# Fitting a helical minibinder to a glutaredoxin family protein

How do you cover a patch of greasy and aromatic side chains when backbone groups and charges lie right beside it? Burying carbon generally pays, but a polar group stripped of water needs a new partner. That was the problem posed by this site on a glutaredoxin family protein from Actinomycetes.

Here is the target: MRALGGRGGREETPTGPAAPGPGDERVVLYGRAGCHLCADARAVVTAVAGRVGAGVREVDVDAPDPADEPGGRPGALAERYGELVPVVVVDGVQHAVYHVDPGRLEAALRRPPA

And here is the starting binder, 82 residues long: SRRALERAIEEARADLENNREIQEINIDYLRHVRARRRRLGPGSPEYERLSAIIRELERFHERMNRYIERLERRLERLEAQL

Predicted structure:
């Protein structure tokens, strides 16, 4: 049980492991605010990834962290995926759009990452 | 350069093939949902829920068709530069 207080300041160490970053999750779910279909995809993705122990990152295509933009180019995700959300990417490869088949996703995640 | 162009063409072909496969998966899902609805009486809550899903899948299919057409045109433009 931690006695907690807030963390003391930020970590200043120049190397060593940082908090998990975008590259640690095998599954990325691209969505948009107010997208009902994105909630359905999230439910399937979360359930399947949890069964196999895979991490999931959710990215809003209209407000991504810069690390999530291809080549660091602002707007690239909205341009690429905006009409298609929800989009599921597994190990950097587009896996599904709209309907996520649980068995197909599980099979993809049971293969080792490339 | 020509090598970079050839890589871009390979990537565009792979992207197009992958998206066509994803489209077929959604078409198969639409067929599945339609078959389930057919077994129900109109007006039941489940019938109405499946009807909403079908309308969403049909609208999505239209968007996916337009997206695939864009990928096809991109591949054609790249191939024309060869």
């Amino acid at each position: 049980m931690r006695a907690l207080g807030g963390r003391g300041g930020r970590e200043e160490t120049p190397t060593g492991p940082a908090a998990p970053g975008p590259g640690d999750e095998r599954v990325v779910l691209y969505g948009r605010a107010g997208c009902h279909l994105c909630a359905d995809a999230r439910a399937v993705v979360t359930a399947v990834a949890g069964r196999v122990g895979a991490g999931v990152r959710e990215v809003d295509v209209d407000a991504p962290d810069p690390a999530d933009e291809p080549g660091g180019r602002p707007g690239a995700l909205a341009e690429r995926y905006g009409e298609l959300v929800p989009v599921v990417v597994v190990d950097g490869v587009q896996h599904a759009v709209y309907h996520v088949d649980p068995g197909r996703l599980e099979a993809a995640l049971r293969r080792p990452p490339a | 350069s020509r090598r970079a162009l050839e890589r871009a063409i390979e990537e565009a072909r792979a992207d197009l093939e992958n998206n066509r496969e994803i489209q077929e998966i959604n078409i198969d899902y639409l067929r599945h949902v339609r078959a389930r609805r057919r077994r129900l009486g109109p007006g039941s809550p489940e019938y109405e829920r499946l009807s909403a899903i079908i309308r969403e899948l049909e609208r999505f299919h239209e968007r996916m068709n337009r997206y695939i057409e864009r990928l096809e045109r991109r591949l054609e433009r790249l191939e024309a530069q060869l």

Every structure and every effect on binding that follows was computed, and none was measured.

In the starting model, the binder's first helix lay along the target's Q94–V97 strand and reached target H99 and R104. Its second helix met target L37, E83, L84, V97 and Y98. Each trial edited the best design so far, which I'll call the baseline.

## Trial 1: E56V, F60E and R70Y

Together, E56V, F60E and R70Y came out far behind in the prediction. All sat on the second helix, where E56 had rested against target L37, F60 had covered target V97 and Y98, and R70 had formed a salt bridge with target E83.

The variant could not be placed reliably on the target, so I have no new contacts to describe. Losing an aromatic surface and a charge pair at once may have been too much, but we can't blame any single edit. The starting design remained the baseline.

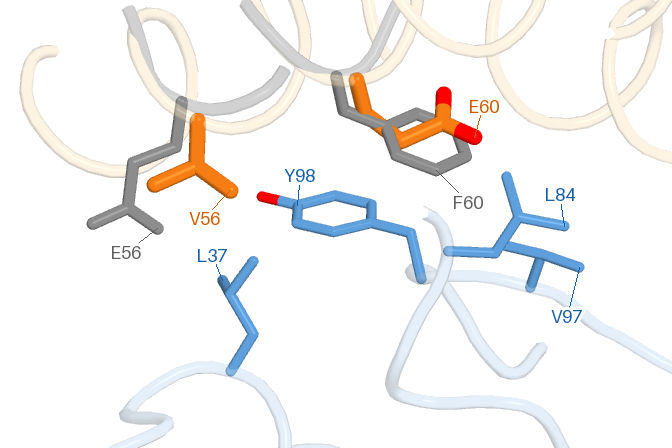
F60E and E56V, with the variant laid onto the earlier pose, showing old side chains in gray, new ones in orange and target L37, L84, V97 and Y98 in blue. Throughout, dashed lines are the polar contacts of just the one model drawn; the text follows the consensus of the predictions, so the two can differ.

## Trial 2: N26D, I53L and M64F

The combination of N26D, I53L and M64F was predicted to boost binding, and it became the baseline. On the first helix, N26 had hydrogen-bonded to the backbone of target V97 and H99 and leaned on Y98, whereas D26 only grazed them. On the second helix, position 53 hardly reached target Y98 before or after. M64 had just brushed target L84, but F64 settled against both L84 and V97.

An aromatic ring on that hydrophobic pair is a tempting explanation, although the edits came together and the credit can't be divided.

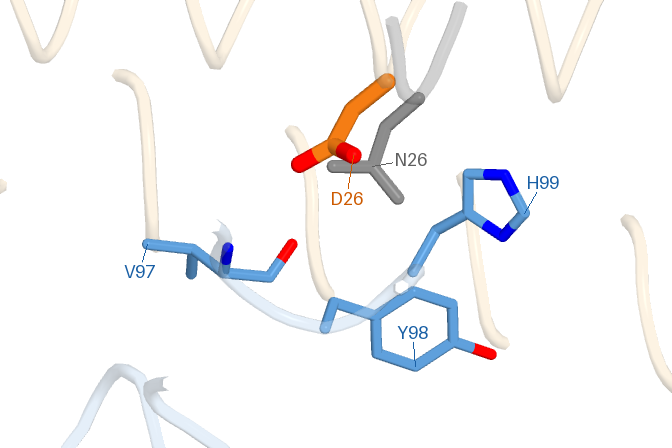
N26D beside target V97, Y98 and H99.

## Trial 3: Y29S

Y29S was computed to be unfavorable and was dropped. This first-helix position touched target H99 with either side chain. Tyrosine offers histidine a broad ring face, while serine offers very little surface, so the contact probably survived in a much poorer form.

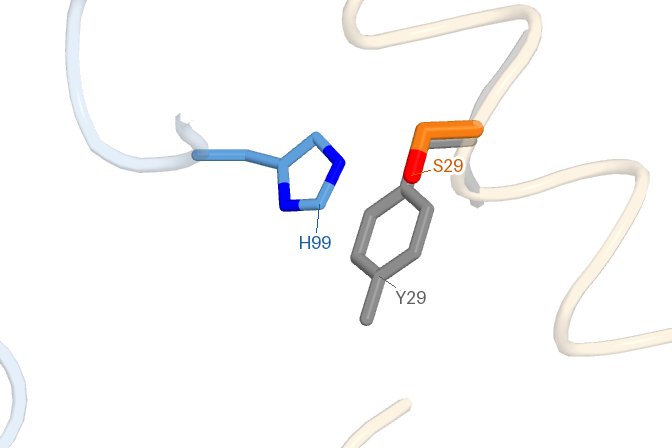
Y29S next to target H99.

## Trial 4: D26Y

With D26Y, the design fell behind the baseline in the prediction. Aspartate had only skimmed target V97, Y98 and H99, while tyrosine lay against Y98. Notice that more contact brought no benefit. Perhaps the ring was too bulky for the space beside the strand. D26 stayed.

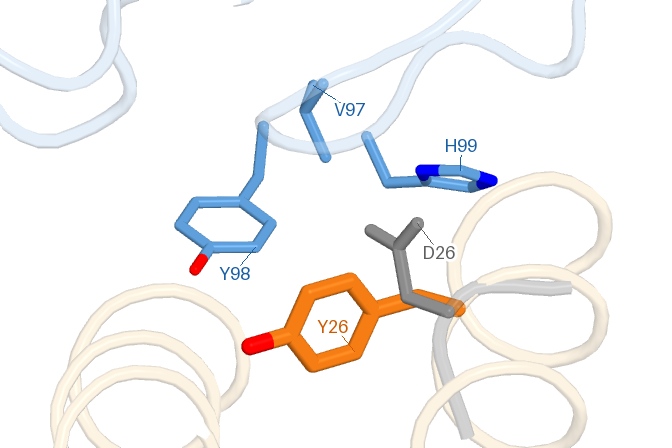
D26Y with target V97, Y98 and H99.

## Trial 5: F60D

F60D came out ahead in the prediction and was carried forward. The phenylalanine had spread across target L84, V97 and Y98, and aspartate kept only Y98. Binder F64 now reached Y98 as well. Meanwhile, binder D15 lost its salt bridge to target R80, binder L57 left target Y98, and binder R63 lost its hydrogen bond to the backbone of target E83.

Those losses hardly explain a gain. One possibility is that phenylalanines at 60 and 64, a helical turn apart, had crowded the same patch, and shrinking one let the helix sit differently.

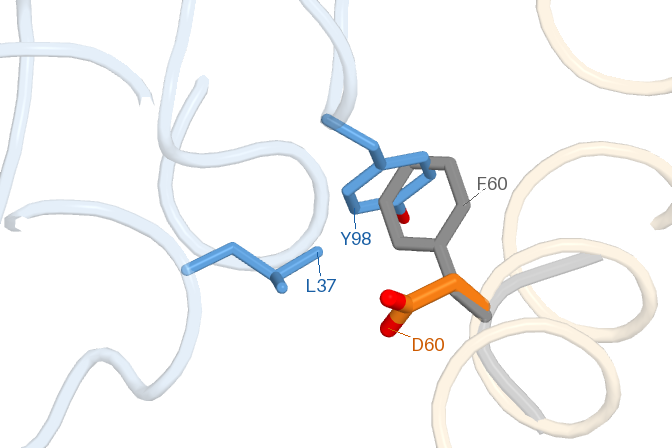
F60D near target L37 and Y98, with the old binder laid onto the new pose.

## Trial 6: R74T

R74T left predicted binding about where it was. Neither side chain made a lasting contact with the target from this spot farther along the second helix, so there was presumably little to gain or lose. The baseline kept R74.

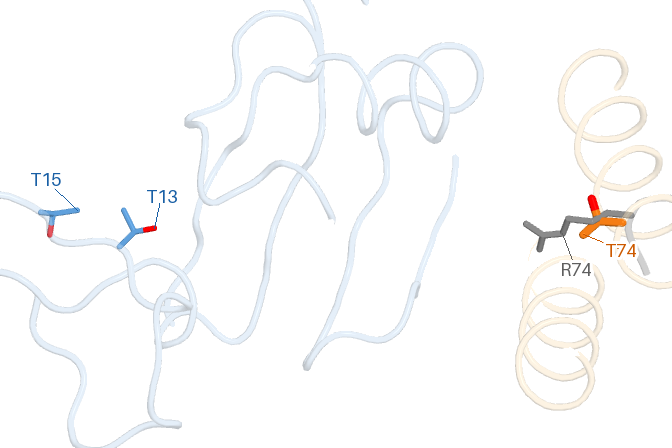
R74T with target T13 and T15.

## Trial 7: D60A

D60A was computed to be favorable, giving a new baseline. Alanine touched target Y98, as aspartate had. Around it, binder E56 and L57 picked up contacts with target L37, and binder R63 recovered its hydrogen bond to the backbone of target E83. Binder R70 lost its salt bridge to that same glutamate.

My reading is that alanine kept the position small while avoiding the cost of partly burying a carboxylate. It also suits a helix better than aspartate does.

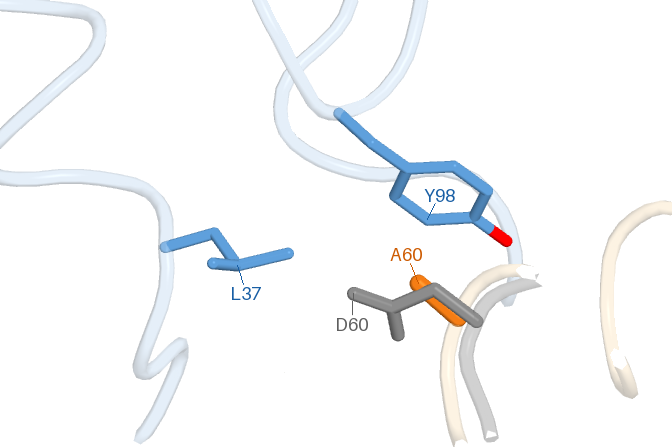
D60A beside target L37 and Y98.

## Trial 8: H61L

The prediction was essentially unchanged by H61L, and the edit wasn't kept. Neither residue at this second-helix position engaged the target steadily. Nearby, binder A60 gained a backbone hydrogen bond to target Y98, while binder R63 lost the contact it had with that tyrosine in the baseline. These shifts either offset each other or mattered little.

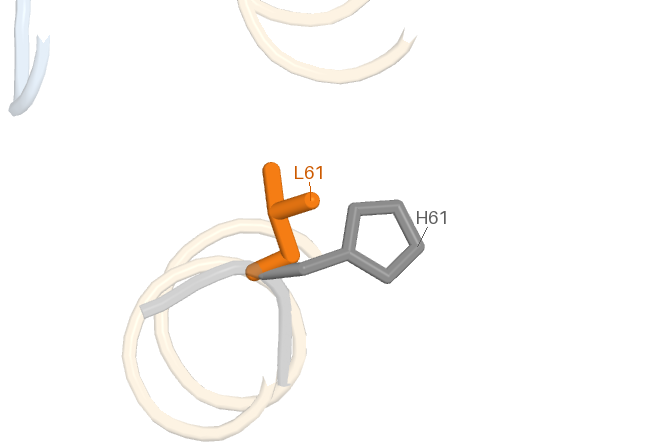
H61L, with no target residue close enough to be drawn.

## Trial 9: D26N, A60L and F64Q

Made together, D26N, A60L and F64Q were predicted to diminish binding, so the baseline stood. N26 regained a hydrogen bond to the backbone of target V97. L60 added target L37 to its contact with Y98 and made a backbone hydrogen bond to that tyrosine. But where F64 had covered target L84, V97 and Y98, Q64 reached only Y98. Binder L57 also left target L37, and binder R63 left target Y98.

Uncovering the hydrophobic pair plausibly outweighed the new hydrogen bonds, though the edits at 26 and 60 may have contributed to the loss.

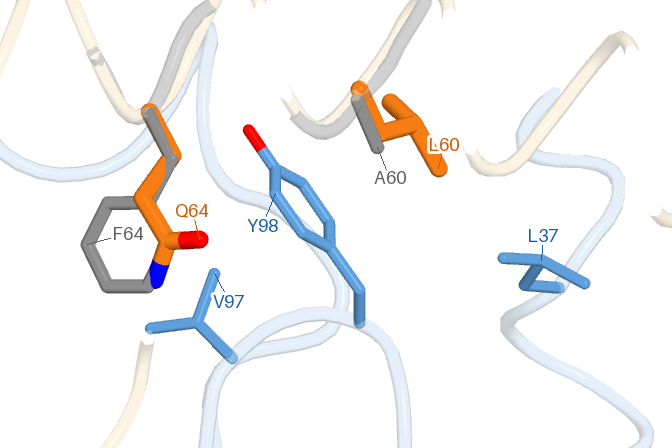
F64Q and A60L near target L37, V97 and Y98, with the old binder laid onto the new pose.

## Trial 10: I25H

I25H came out level with the baseline in the prediction. On the first helix, isoleucine had rested against target R104. Histidine did so too and added a hydrogen bond to it, while binder R63 slipped off target Y98. A hydrogen bond to arginine must compete with water, which may be why it bought nothing. I25 was retained.

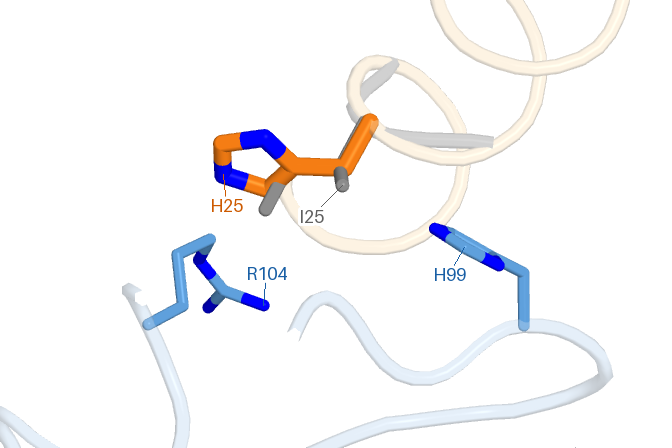
I25H with target H99 and R104.

## Trial 11: D26P

The calculation found D26P unfavorable, and it was set aside. Proline sat against target Y98, which aspartate had scarcely reached. That tyrosine also gained a contact with binder L57 and a hydrogen bond with binder H61, while losing binder R63.

The contacts don't account for the result. Proline lacks the backbone NH that a helix relies on, so strain in the first helix is a reasonable suspect.

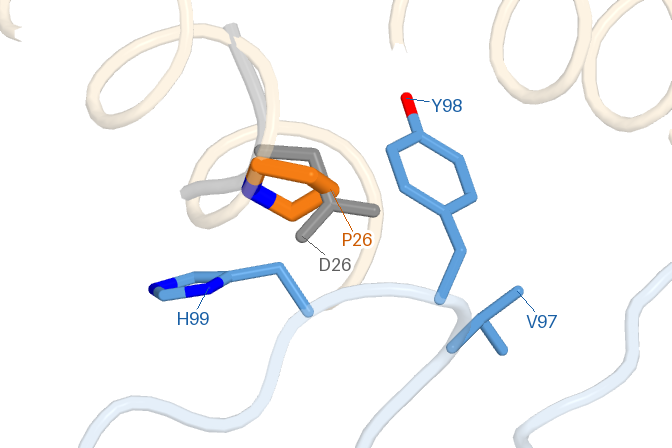
D26P alongside target V97, Y98 and H99.

## Trial 12: A60V

A60V made no clear difference to predicted binding. Valine kept alanine's contact with target Y98 and extended to L37. Binder R70 regained its salt bridge with target E83, and binder R63 parted from target Y98. There seemed to be room for a slightly larger side chain but no reward for it, and alanine stayed.

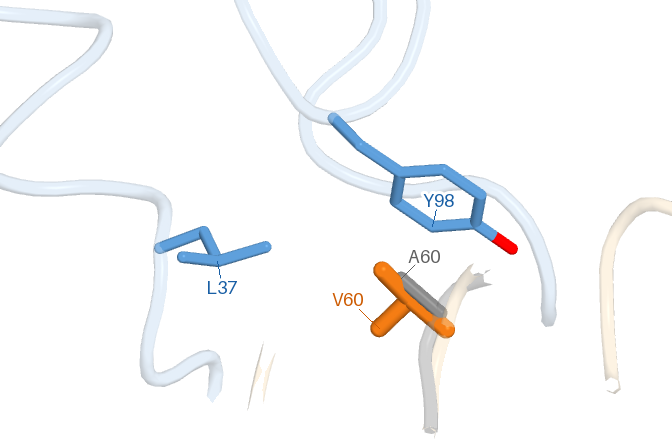
A60V next to target L37 and Y98.

## Trial 13: A60I

A60I came out behind in the prediction and was discarded. Like valine, isoleucine touched target L37 as well as Y98, and binder R63 again lost Y98. Those contacts don't distinguish the two edits. Isoleucine is one carbon larger, however, and I suspect it exceeded the available space, which would fit the earlier predicted gain from replacing phenylalanine.

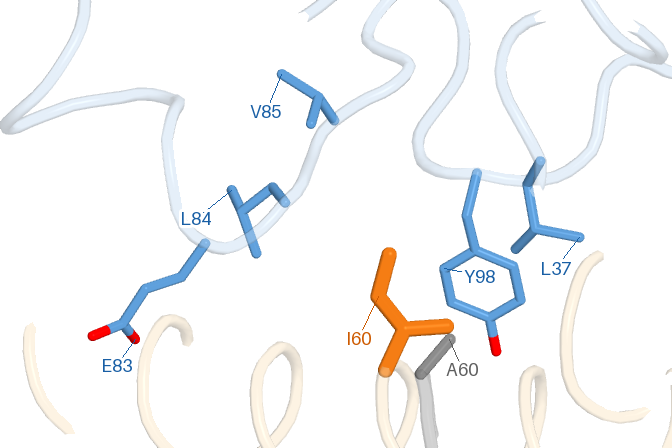
A60I among target L37, E83, L84, V85 and Y98.

## Trial 14: L57V

L57V was computed to be roughly neutral. Leucine had met target L37, whereas valine met Y98. Binder D26 and H61 also closed in on that tyrosine, H61 with a hydrogen bond, as binder R63 moved off it. This looked like an even trade between arrangements, and L57 remained.

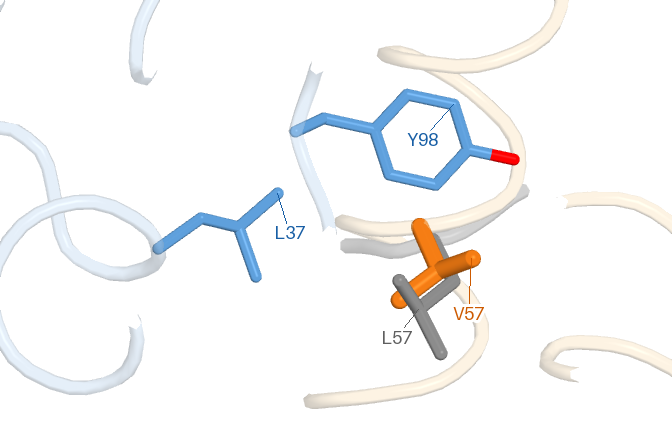
L57V near target L37 and Y98.

## Trial 15: I25K

With I25K, predicted binding stayed about the same, and so the baseline kept I25. Lysine lay against target R104 as isoleucine had, but brought a like charge close to it. At target Y98, binder A60 gained a backbone hydrogen bond and binder R63 lost contact. Water and the flexibility of the two charged side chains may have softened the repulsion.

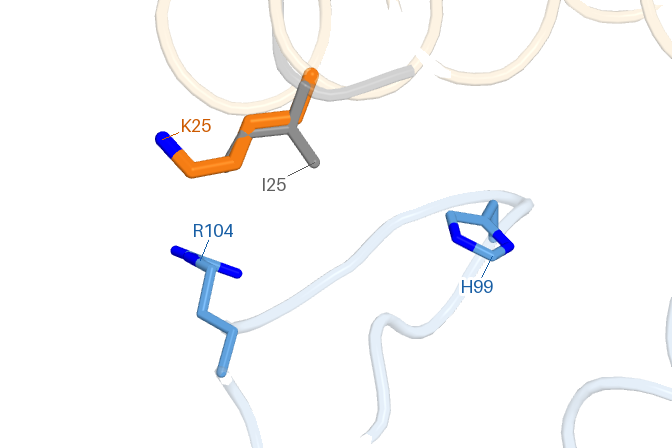
I25K beside target H99 and R104.

## Trial 16: E56D

E56D landed neither ahead nor behind in the prediction and wasn't adopted. Both acids rested against target H36 and L37, and the shorter aspartate added a hydrogen bond to H36. With charge and neighbors preserved, that bond apparently added little.

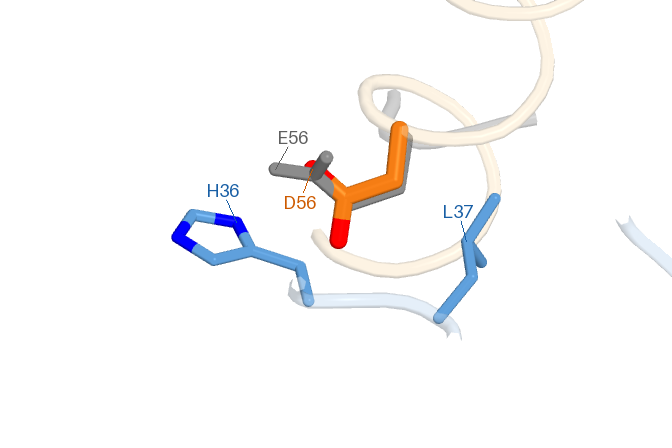
E56D with target H36 and L37.

## What this target wants from a binder

The best design was the one from trial 7, which carried N26D, I53L, F60A and M64F relative to the start and came out far ahead of it in the prediction.

Here is its sequence: SRRALERAIEEARADLENNREIQEIDIDYLRHVRARRRRLGPGSPEYERLSALIRELERAHERFNRYIERLERRLERLEAQL

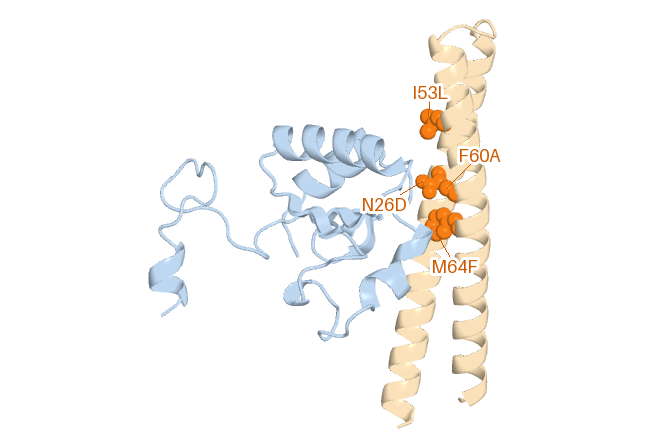
The whole final complex, with the target in pale blue, the binder in pale orange and the side chains that differ from the start as orange spheres.

In this confidently modelled interface, the first helix followed the target's strand. Binder N18 and N19 hydrogen-bonded to target Q94, and binder I22 lay across Q94 through V97. On the second helix, binder R63 held the backbone of target E83, and binder Y67 covered target L84. None of these was edited, so their importance is inferred from the structure alone.

Among the edited binder positions, the predictions favor a small nonpolar residue at 60, alanine or valine, facing target Y98. They favor tyrosine over serine at 29, against target H99. They also favor designs with phenylalanine at 64, covering target L84, V97 and Y98, although that position was never changed alone.

They argue against isoleucine, phenylalanine or aspartate in place of alanine at 60, and against tyrosine or proline in place of aspartate at 26. The substitutions tried singly at 25, 56, 57, 61 and 74 made little difference, even when they added a hydrogen bond. Overall, the predictions favor an aromatic ring over the target's hydrophobic patch, with a small side chain one helical turn away.